# Designing a binder for UPF0102 protein A2Z21_08125

Our target is the bacterial UPF0102 protein A2Z21_08125.

Target sequence: MGKSLERGKRGEKQAADFLRGHGYQIIEENYRWRGGEIDLIARDGDFLVFVEVKARSSEAFGLPEEFVNAAKQHKLIRTAQRYLLQHPTELNVRFDVVALSGGTARLHQNAFSLEG

Starting binder design: SYREEIIVSRTIEALREVARRAVENDNTGPIILRLAQAVNETGKATAQSEEERAFAKKVREAARIVMAKFFEAGNTDPLEILAALEEALEELLQ

Folding the sequences together gives this model.
């Protein structure tokens, strides 16, 4: 594995450990298909949570660290829809962001909504 | 049964509202998630007994089958999906 893939894998492991410390149950890591991917899928109480893991430099250009641009939101939504159709659930759905900065992490619950 | 008819009727009503808003807002990207959520929420809000919760599970599965077909086809048309859902759910009543 190259350095880039190992850094990404370490970041996702850090986020998963952080979420477990907040009471999340990690269900799946690196869920992917042709139309997109989701870094982490977890359960938080009555929510099935799709988690995007981001590095701190995402705050460039004045955007908040939890920001997920429209194109990325679209891919996350499509991939979450695929997951739900393959894994039926009664849980409500939520999209969270974990922002990593060095050895620390910050959790942003409900980072964007499914406004219809 | 009377309770099953209520569950189906309220589920269809919730699905109609999701479809209406998607058309009005021109926002069909999350349509499958929004429809699935409406089915889940309506089933939990309406089913009062274990038998009714089992029926609500049948409603969710029937809806899931329809939504899976539209997802695989890449068809996010809210009114076409709604029509197929109504037909499938009404079939559960006979």
């Amino acid at each position: 594995m190259g350095k880039s893939l190992e850094r990404g894998k370490r970041g996702e492991k850090q986020a998963a450990d952080f979420l477990r410390g907040h009471g999340y149950q990690i269900i799946e890591e690196n869920y992917r298909w042709r139309g997109g991917e989701i870094d982490l899928i977890a359960r938080d109480g009555d929510f099935l949570v799709f988690v995007e893991v981001k590095a701190r430099s995402s705050e460039a250009f004045g955007l908040p660290e939890e920001f997920v641009n429209a194109a990325k939101q679209h891919k996350l939504i499509r991939t979450a829809q695929r997951y739900l159709l393959q894994h039926p659930t009664e849980l409500n759905v939520r999209f969270d962001v974990v922002a990593l900065s060095g050895g620390t992490a910050r959790l942003h619950q409900n980072a964007f909504s499914l406004e219809g | 049964s009377y309770r099953e008819e209520i569950i189906v009727s309220r589920t269809i009503e919730a699905l109609r509202e999701v479809a209406r808003r998607a058309v009005e807002n021109d926002n069909t990207g999350p349509i499958i998630l929004r429809l699935a959520q409406a089915v889940n929420e309506t089933g939990k809000a309406t089913a009062q007994s274990e038998e009714e919760r089992a029926f609500a599970k049948k409603v969710r599965e029937a809806a899931r089958i329809v939504m899976a077909k539209f997802f695989e086809a890449g068809n996010t048309d809210p009114l076409e999906i709604l029509a197929a859902l109504e037909e499938a759910l009404e079939e559960l009543l006979q």

The structures and outcomes here are all computed, not measured, so take every effect on binding as a prediction.

## Phe71Asp

We begin in the binder's third helix. Phe71 lies against the target's Trp33, Gln81, Arg82 and Leu85, a mostly greasy patch with an aromatic ring in it. The edit swaps that large aromatic side chain for a small, negatively charged one.

The variant is strongly disfavored by the calculation, and the starting design remains the best design so far. The model no longer settles on a trustworthy placement for the binder, so there are no new contacts to read. A likely reason is that aspartate offers neither the size nor the nonpolar surface that phenylalanine brings to Trp33 and Leu85.

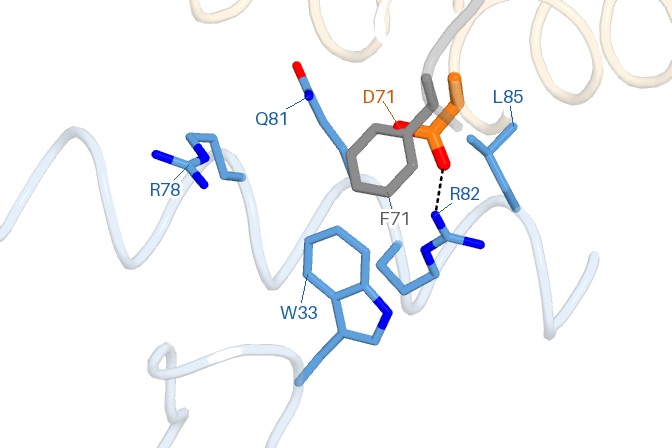
Phe71Asp in close-up, with the old side chain in gray, the new one in orange and the target's Trp33, Arg78, Gln81, Arg82 and Leu85 in blue. Throughout, dashed lines are the polar contacts of just the one model drawn; the text counts only contacts that most of the models share.

## Gly29Ala

Next, the loop that leads into the binder's second helix. Gly29 makes only light contact with the target's Ile77 and Gln81. The edit adds a single methyl group.

Predicted binding is unchanged, and the edit is not carried forward. Ala29 still grazes Ile77 and Gln81, and now touches the target's His74 as well. So small an addition, at a spot with such light contact, probably has little to gain or lose.

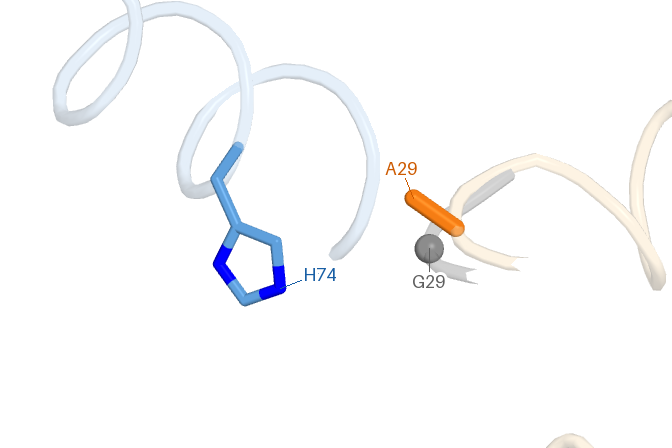
Gly29Ala in close-up, with the target's His74 drawn.

## Asn40His

Asn40 sits in the binder's second helix. Its side chain hydrogen-bonds to the backbone of the target's Thr89 and also rests against Glu90. Histidine is polar too, but it is bulkier and carries a ring.

The variant is inferior by the score, and the best design so far stays in place. The model finds no dependable arrangement for the complex, so we cannot see what His40 would touch. Perhaps the larger ring cannot take over asparagine's compact role beside this loop.

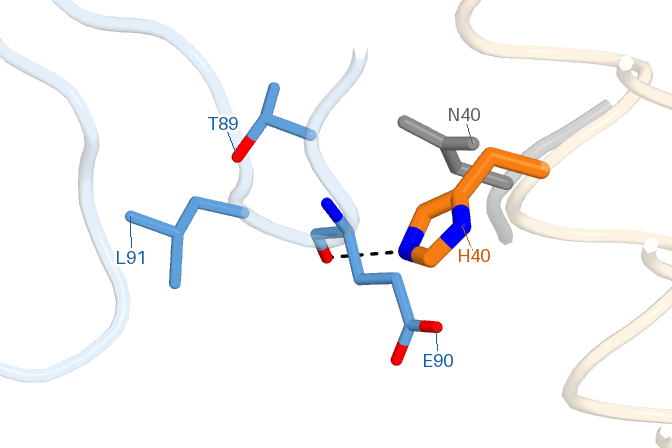
Asn40His in close-up, with the target's Thr89, Glu90 and Leu91 drawn.

## Arg60Asp

Now a charge reversal. Arg60, in the binder's third helix, forms a salt bridge with the target's Glu90 and lies along it. The edit puts a negative side chain where the positive one was.

It is predicted to be deleterious, and Arg60 stays. The modeled pose again loses its reliability. The plain inference is electrostatic: the attraction to Glu90 is gone, and aspartate carries the same charge as that glutamate.

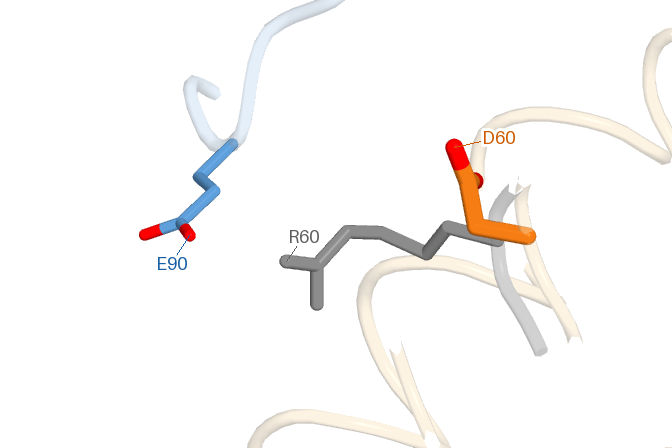
Arg60Asp in close-up, with the target's Glu90 drawn.

## Arg34Lys

Arg34 is in the binder's second helix. Its side chain hydrogen-bonds to the backbone of the target's Leu114 and also lies against that residue. The edit keeps the positive charge but changes the group that carries it.

This variant is far superior by the score, and it becomes the best design so far. Lys34 keeps its contact with Leu114 and gains a salt bridge with the target's Glu115. That pairing may contribute, but arginine is positively charged too, so the contacts do not fully explain so large a gain.

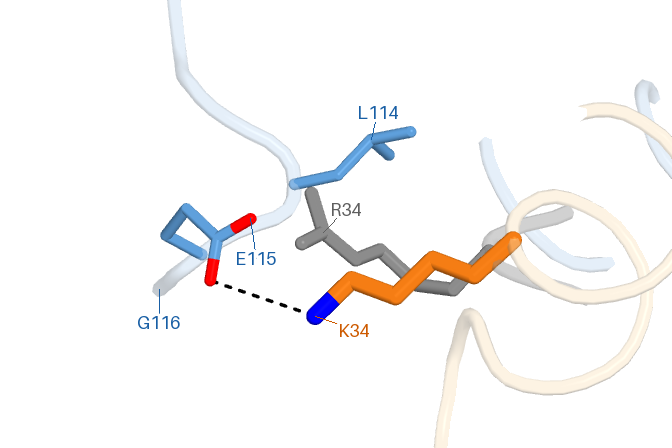
Arg34Lys in close-up, with the target's Leu114, Glu115 and Gly116 drawn.

## Ala68Lys

With Lys34 in place, we return to the third helix. Ala68 lightly touches the target's Leu85. The edit replaces this small side chain with a long, charged one.

The variant is disfavored by the calculation and is dropped. Lys68 does no more than alanine did, making the same faint contact with Leu85. A charged group gains little from a nonpolar leucine, which may be part of the reason.

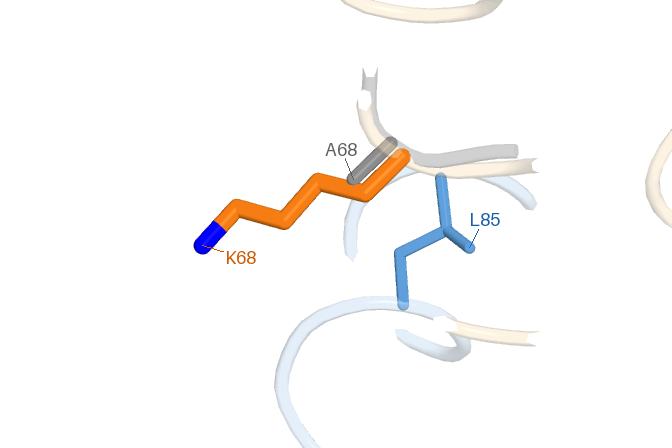
Ala68Lys in close-up, with the target's Leu85 drawn.

## Arg60Leu

Back to position 60, where Arg60 still holds its salt bridge with the target's Glu90. This time the replacement is nonpolar: no charge, and no repulsion either.

The calculation predicts that the edit strongly destabilizes the complex, so Arg60 is kept. Leu60 loses Glu90 altogether and only brushes the target's Thr89. Losing the charge pairing is the likely cost, since leucine has nothing equivalent to offer a glutamate.

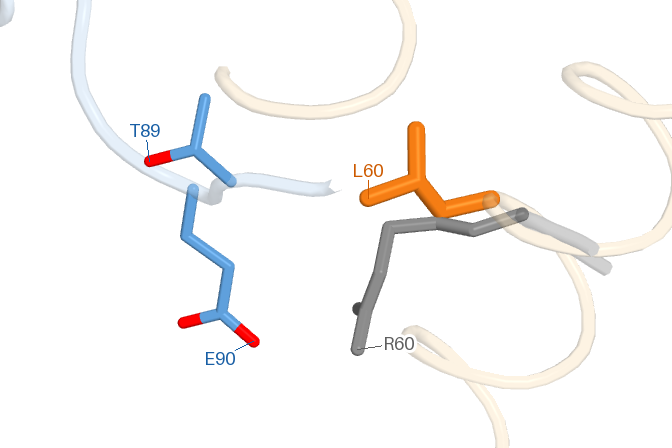
Arg60Leu in close-up, with the target's Thr89 and Glu90 drawn.

## Ile31Ala

Ile31, near the start of the binder's second helix, has slight contact with the target's Gln81. The edit trims it to alanine.

Predicted binding is reduced, and isoleucine remains. Ala31 keeps the same slight contact, while the neighboring Leu33 picks up one with the target's Val93. Nothing visible at the interface accounts for the loss. Isoleucine's extra nonpolar bulk may matter in some way that this contact picture does not show.

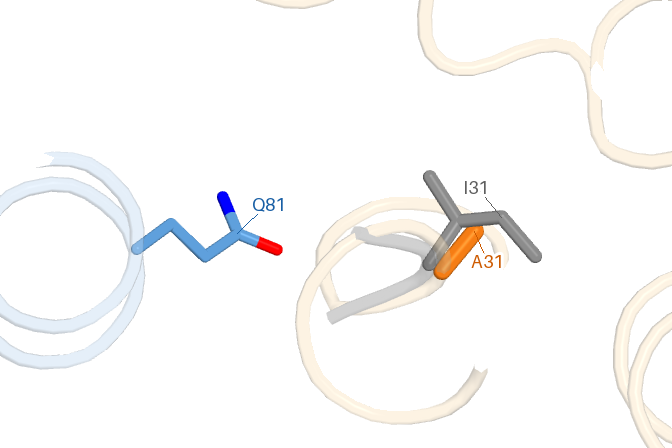
Ile31Ala in close-up, with the target's Gln81 drawn.

## Ala36Leu

Also in the second helix, Ala36 has no steady contact with the target. The edit gives it a larger nonpolar side chain.

The variant is favored by the calculation, and it becomes the best design so far, now carrying Lys34 and Leu36. Leu36 reaches the target's Leu84 and Leu85, and the binder's Leu33 gains contact with Val93. The probable reason is simple: a nonpolar side chain now covers nonpolar leucines that alanine was too short to reach.

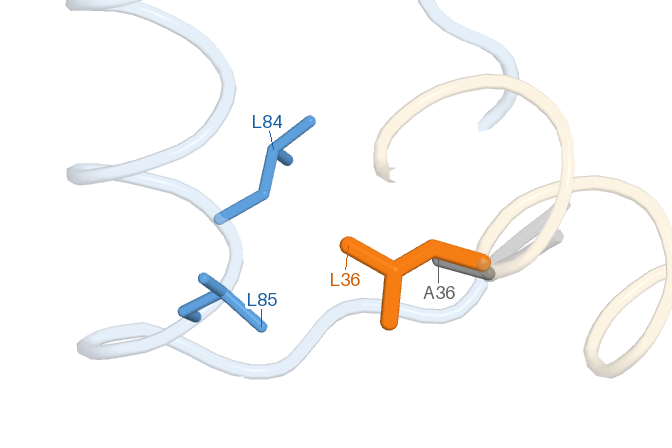
Ala36Leu in close-up, with the target's Leu84 and Leu85 drawn.

## Leu33Lys

Leu33 is among the most buried-looking residues of the second helix. Its side chain meets the target's Gln81, Leu84, Val93, Phe95 and Leu114, and its backbone hydrogen-bonds to Gln81. The edit brings a positive charge into that setting.

Predicted binding is greatly reduced, and Leu33 stays. The model cannot place this complex with any confidence. Lysine's charge is probably a poor match for surroundings made mostly of leucine, valine and phenylalanine.

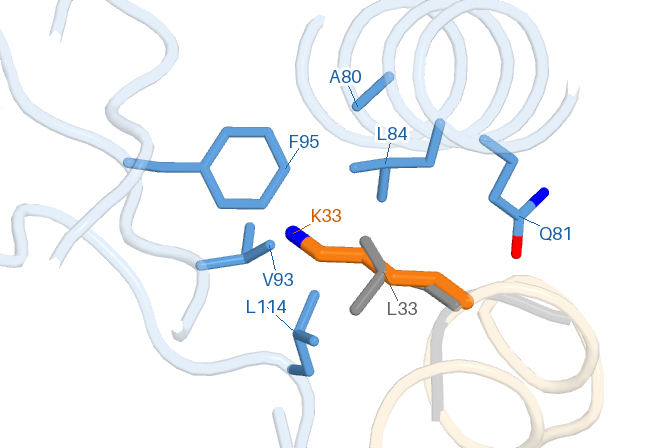
Leu33Lys in close-up, the variant laid onto the earlier design's pose, with the target's Ala80, Gln81, Leu84, Val93, Phe95 and Leu114 drawn.

## Ala68Lys, with Leu36 present

Here is an edit we have met before, now made in a design that also has Leu36. Ala68 still has only a light touch on the target's Leu85.

This time the edit is predicted to be neutral, and alanine is retained. Lys68 again makes just that faint contact. The earlier loss has gone, yet the contacts at this position look the same in both cases, so they do not tell us why.

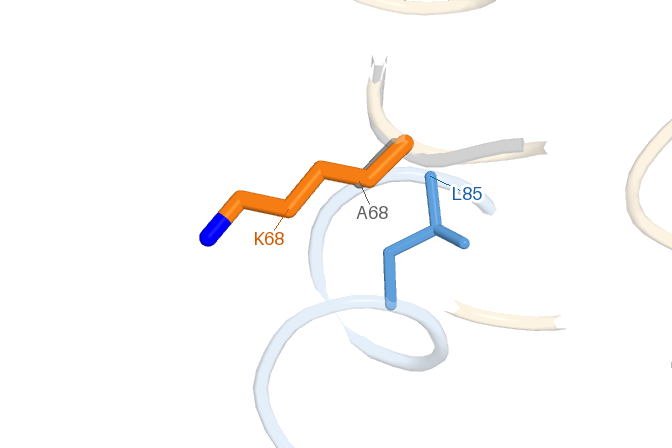
Ala68Lys in the design with Leu36, with the target's Leu85 drawn.

## Arg60Asp, with Lys34 and Leu36 present

The charge reversal also returns, in the improved background. Arg60 is still paired with the target's Glu90.

The variant is once more inferior by the score, and the best design so far is unchanged. Now the pose can be read: Asp60 has no steady partner on the target, though the binder's Arg64 gains a side-chain hydrogen bond to the backbone of Leu84. That new bond evidently does not make up for the lost salt bridge.

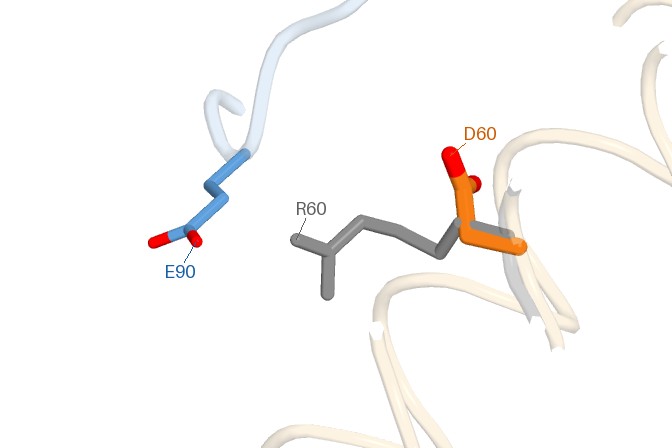
Arg60Asp in the design with Lys34 and Leu36, with the target's Glu90 drawn.

## Leu33Phe

At position 33 we now stay nonpolar but go larger. Leu33 touches Gln81, Leu84, Val93, Phe95 and Leu114 of the target, and the edit brings in an aromatic ring.

It is predicted to be highly deleterious, so leucine holds its place. Phe33 keeps the backbone hydrogen bond and most of the contacts, but loses the one with the target's Phe95. Greasy character alone is not enough here; the ring is probably too bulky for the space.

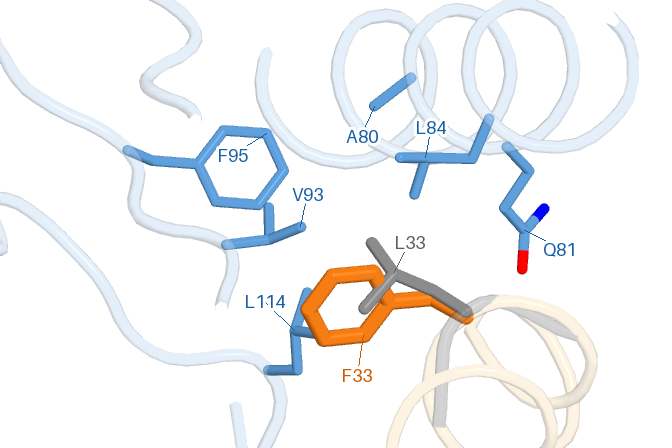
Leu33Phe in close-up, with the target's Ala80, Gln81, Leu84, Val93, Phe95 and Leu114 drawn.

## Lys34Ile

Lys34 lies against the target's Leu114 and pairs with Glu115. Isoleucine can keep the first interaction but not the second.

By the calculation the two are level, and lysine is kept. Ile34 does stay on Leu114, with the salt bridge gone. A nonpolar side chain beside a leucine may offset the missing charge pairing, which suggests that the pairing is not essential.

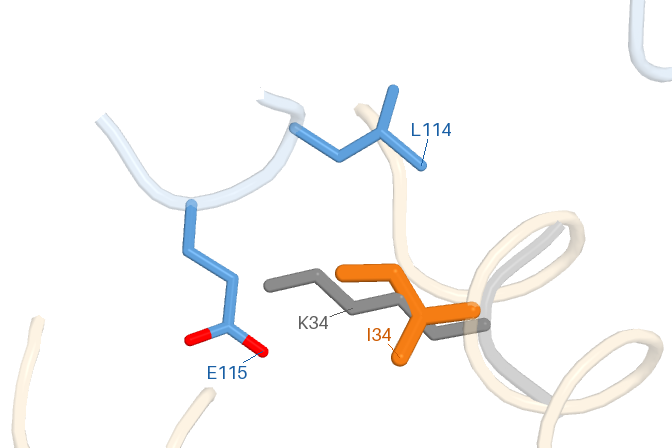
Lys34Ile in close-up, with the target's Leu114 and Glu115 drawn.

## Met67Arg

Met67, in the third helix, has a slight contact with the target's Leu85. The edit exchanges a flexible nonpolar side chain for a long, positively charged one.

The variant is heavily disfavored by the calculation, and methionine stays. No reliable pose emerges, so the new contacts are unknown. Placing a charge where a nonpolar side chain sat near leucine is a reasonable suspect.

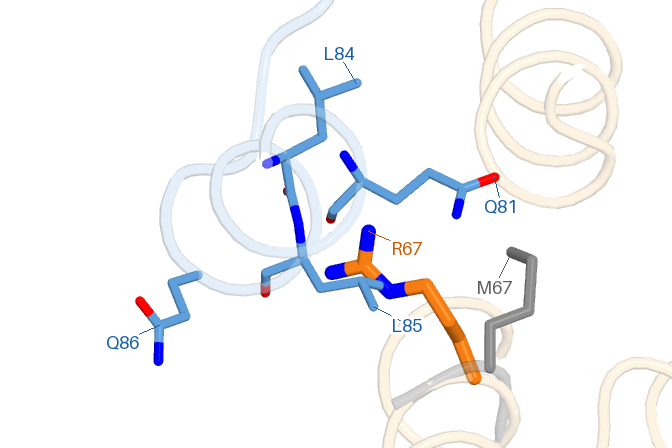
Met67Arg in close-up, the variant laid onto the earlier design's pose, with the target's Gln81, Leu84, Leu85 and Gln86 drawn.

## Leu33Ile

Position 33 once more, and the gentlest swap yet: leucine and isoleucine have the same atoms, branched differently. Leu33 begins with the contacts we know, to Gln81, Leu84, Val93, Phe95 and Leu114.

Predicted binding is improved, and this becomes the best design so far. Ile33 keeps every one of those contacts and the backbone hydrogen bond. Elsewhere, Leu36 loses its contact with the target's Leu85, and Arg64 loses Pro88. The contacts therefore do not explain the gain; a better fit of the branched shape is only a possibility.

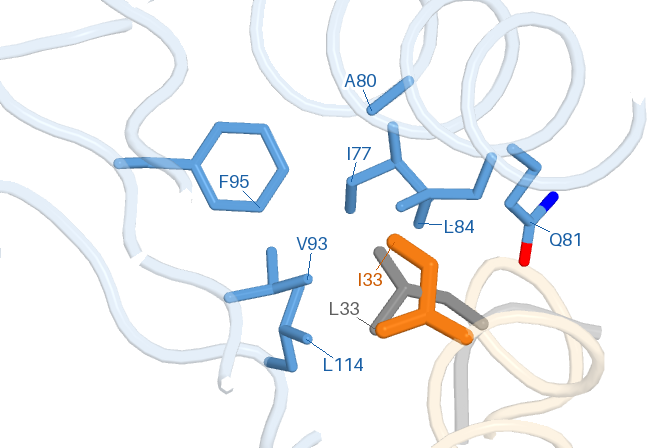
Leu33Ile in close-up, with the target's Ile77, Ala80, Gln81, Leu84, Val93, Phe95 and Leu114 drawn.

## Lys44Asp

Lys44, farther along the second helix, hydrogen-bonds through its side chain to the backbone of the target's Glu90. The edit reverses its charge.

The change is predicted to be neutral, and lysine is retained. Asp44 loses the hydrogen bond and sits near Glu90 with a like charge. We might expect a penalty from that, but none appears, and the contacts do not say why.

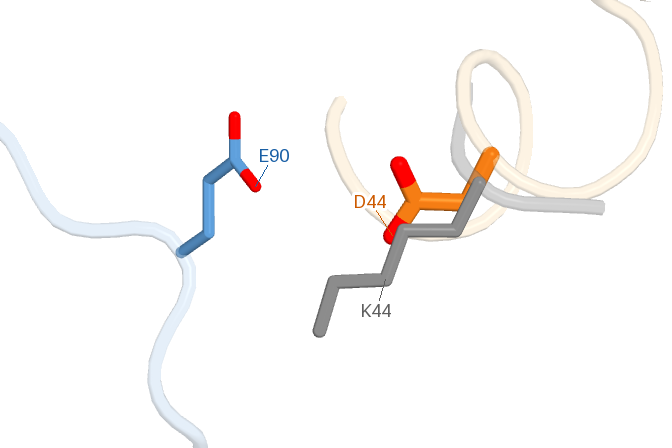
Lys44Asp in close-up, with the target's Glu90 drawn.

## The final design

The overall best is the design carrying Leu33Ile, Arg34Lys and Ala36Leu. It is far superior to the starting design by the score, and its modeled interface is confident.

Final binder design: SYREEIIVSRTIEALREVARRAVENDNTGPIIIKLLQAVNETGKATAQSEEERAFAKKVREAARIVMAKFFEAGNTDPLEILAALEEALEELLQ

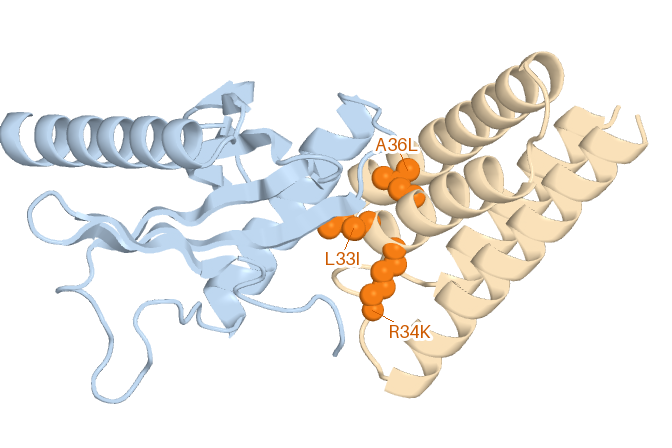
The whole final complex, with the target in pale blue, the binder in pale orange and the side chains that differ from the start as orange spheres.

## What this target wants from a binder

The predictions favor a nonpolar center with charge at its edge. At position 33, facing Leu84, Val93, Phe95 and Leu114 of the target, they favor a mid-sized aliphatic side chain, isoleucine over leucine, and warn against lysine's charge and phenylalanine's bulk. Position 71 calls for a large nonpolar side chain such as the original phenylalanine, not aspartate. Leucine is preferred to alanine at position 36, though its contact with Leu85 does not last into the final model.

At the edge, position 60 wants arginine opposite the target's Glu90; both aspartate and leucine cost predicted binding. Asparagine is preferred to histidine at position 40. Position 34 favors lysine over arginine, but isoleucine does as well as lysine, so charge is not a firm requirement there.

Away from the main contacts, the predictions favor keeping Ile31 and avoiding arginine at position 67. Positions 29 and 44 tolerate the edits tried, while lysine at position 68 is harmful in one background and neutral in another. Ile32 and Arg64 also contact the target in the final model, but neither was varied, so their importance remains open.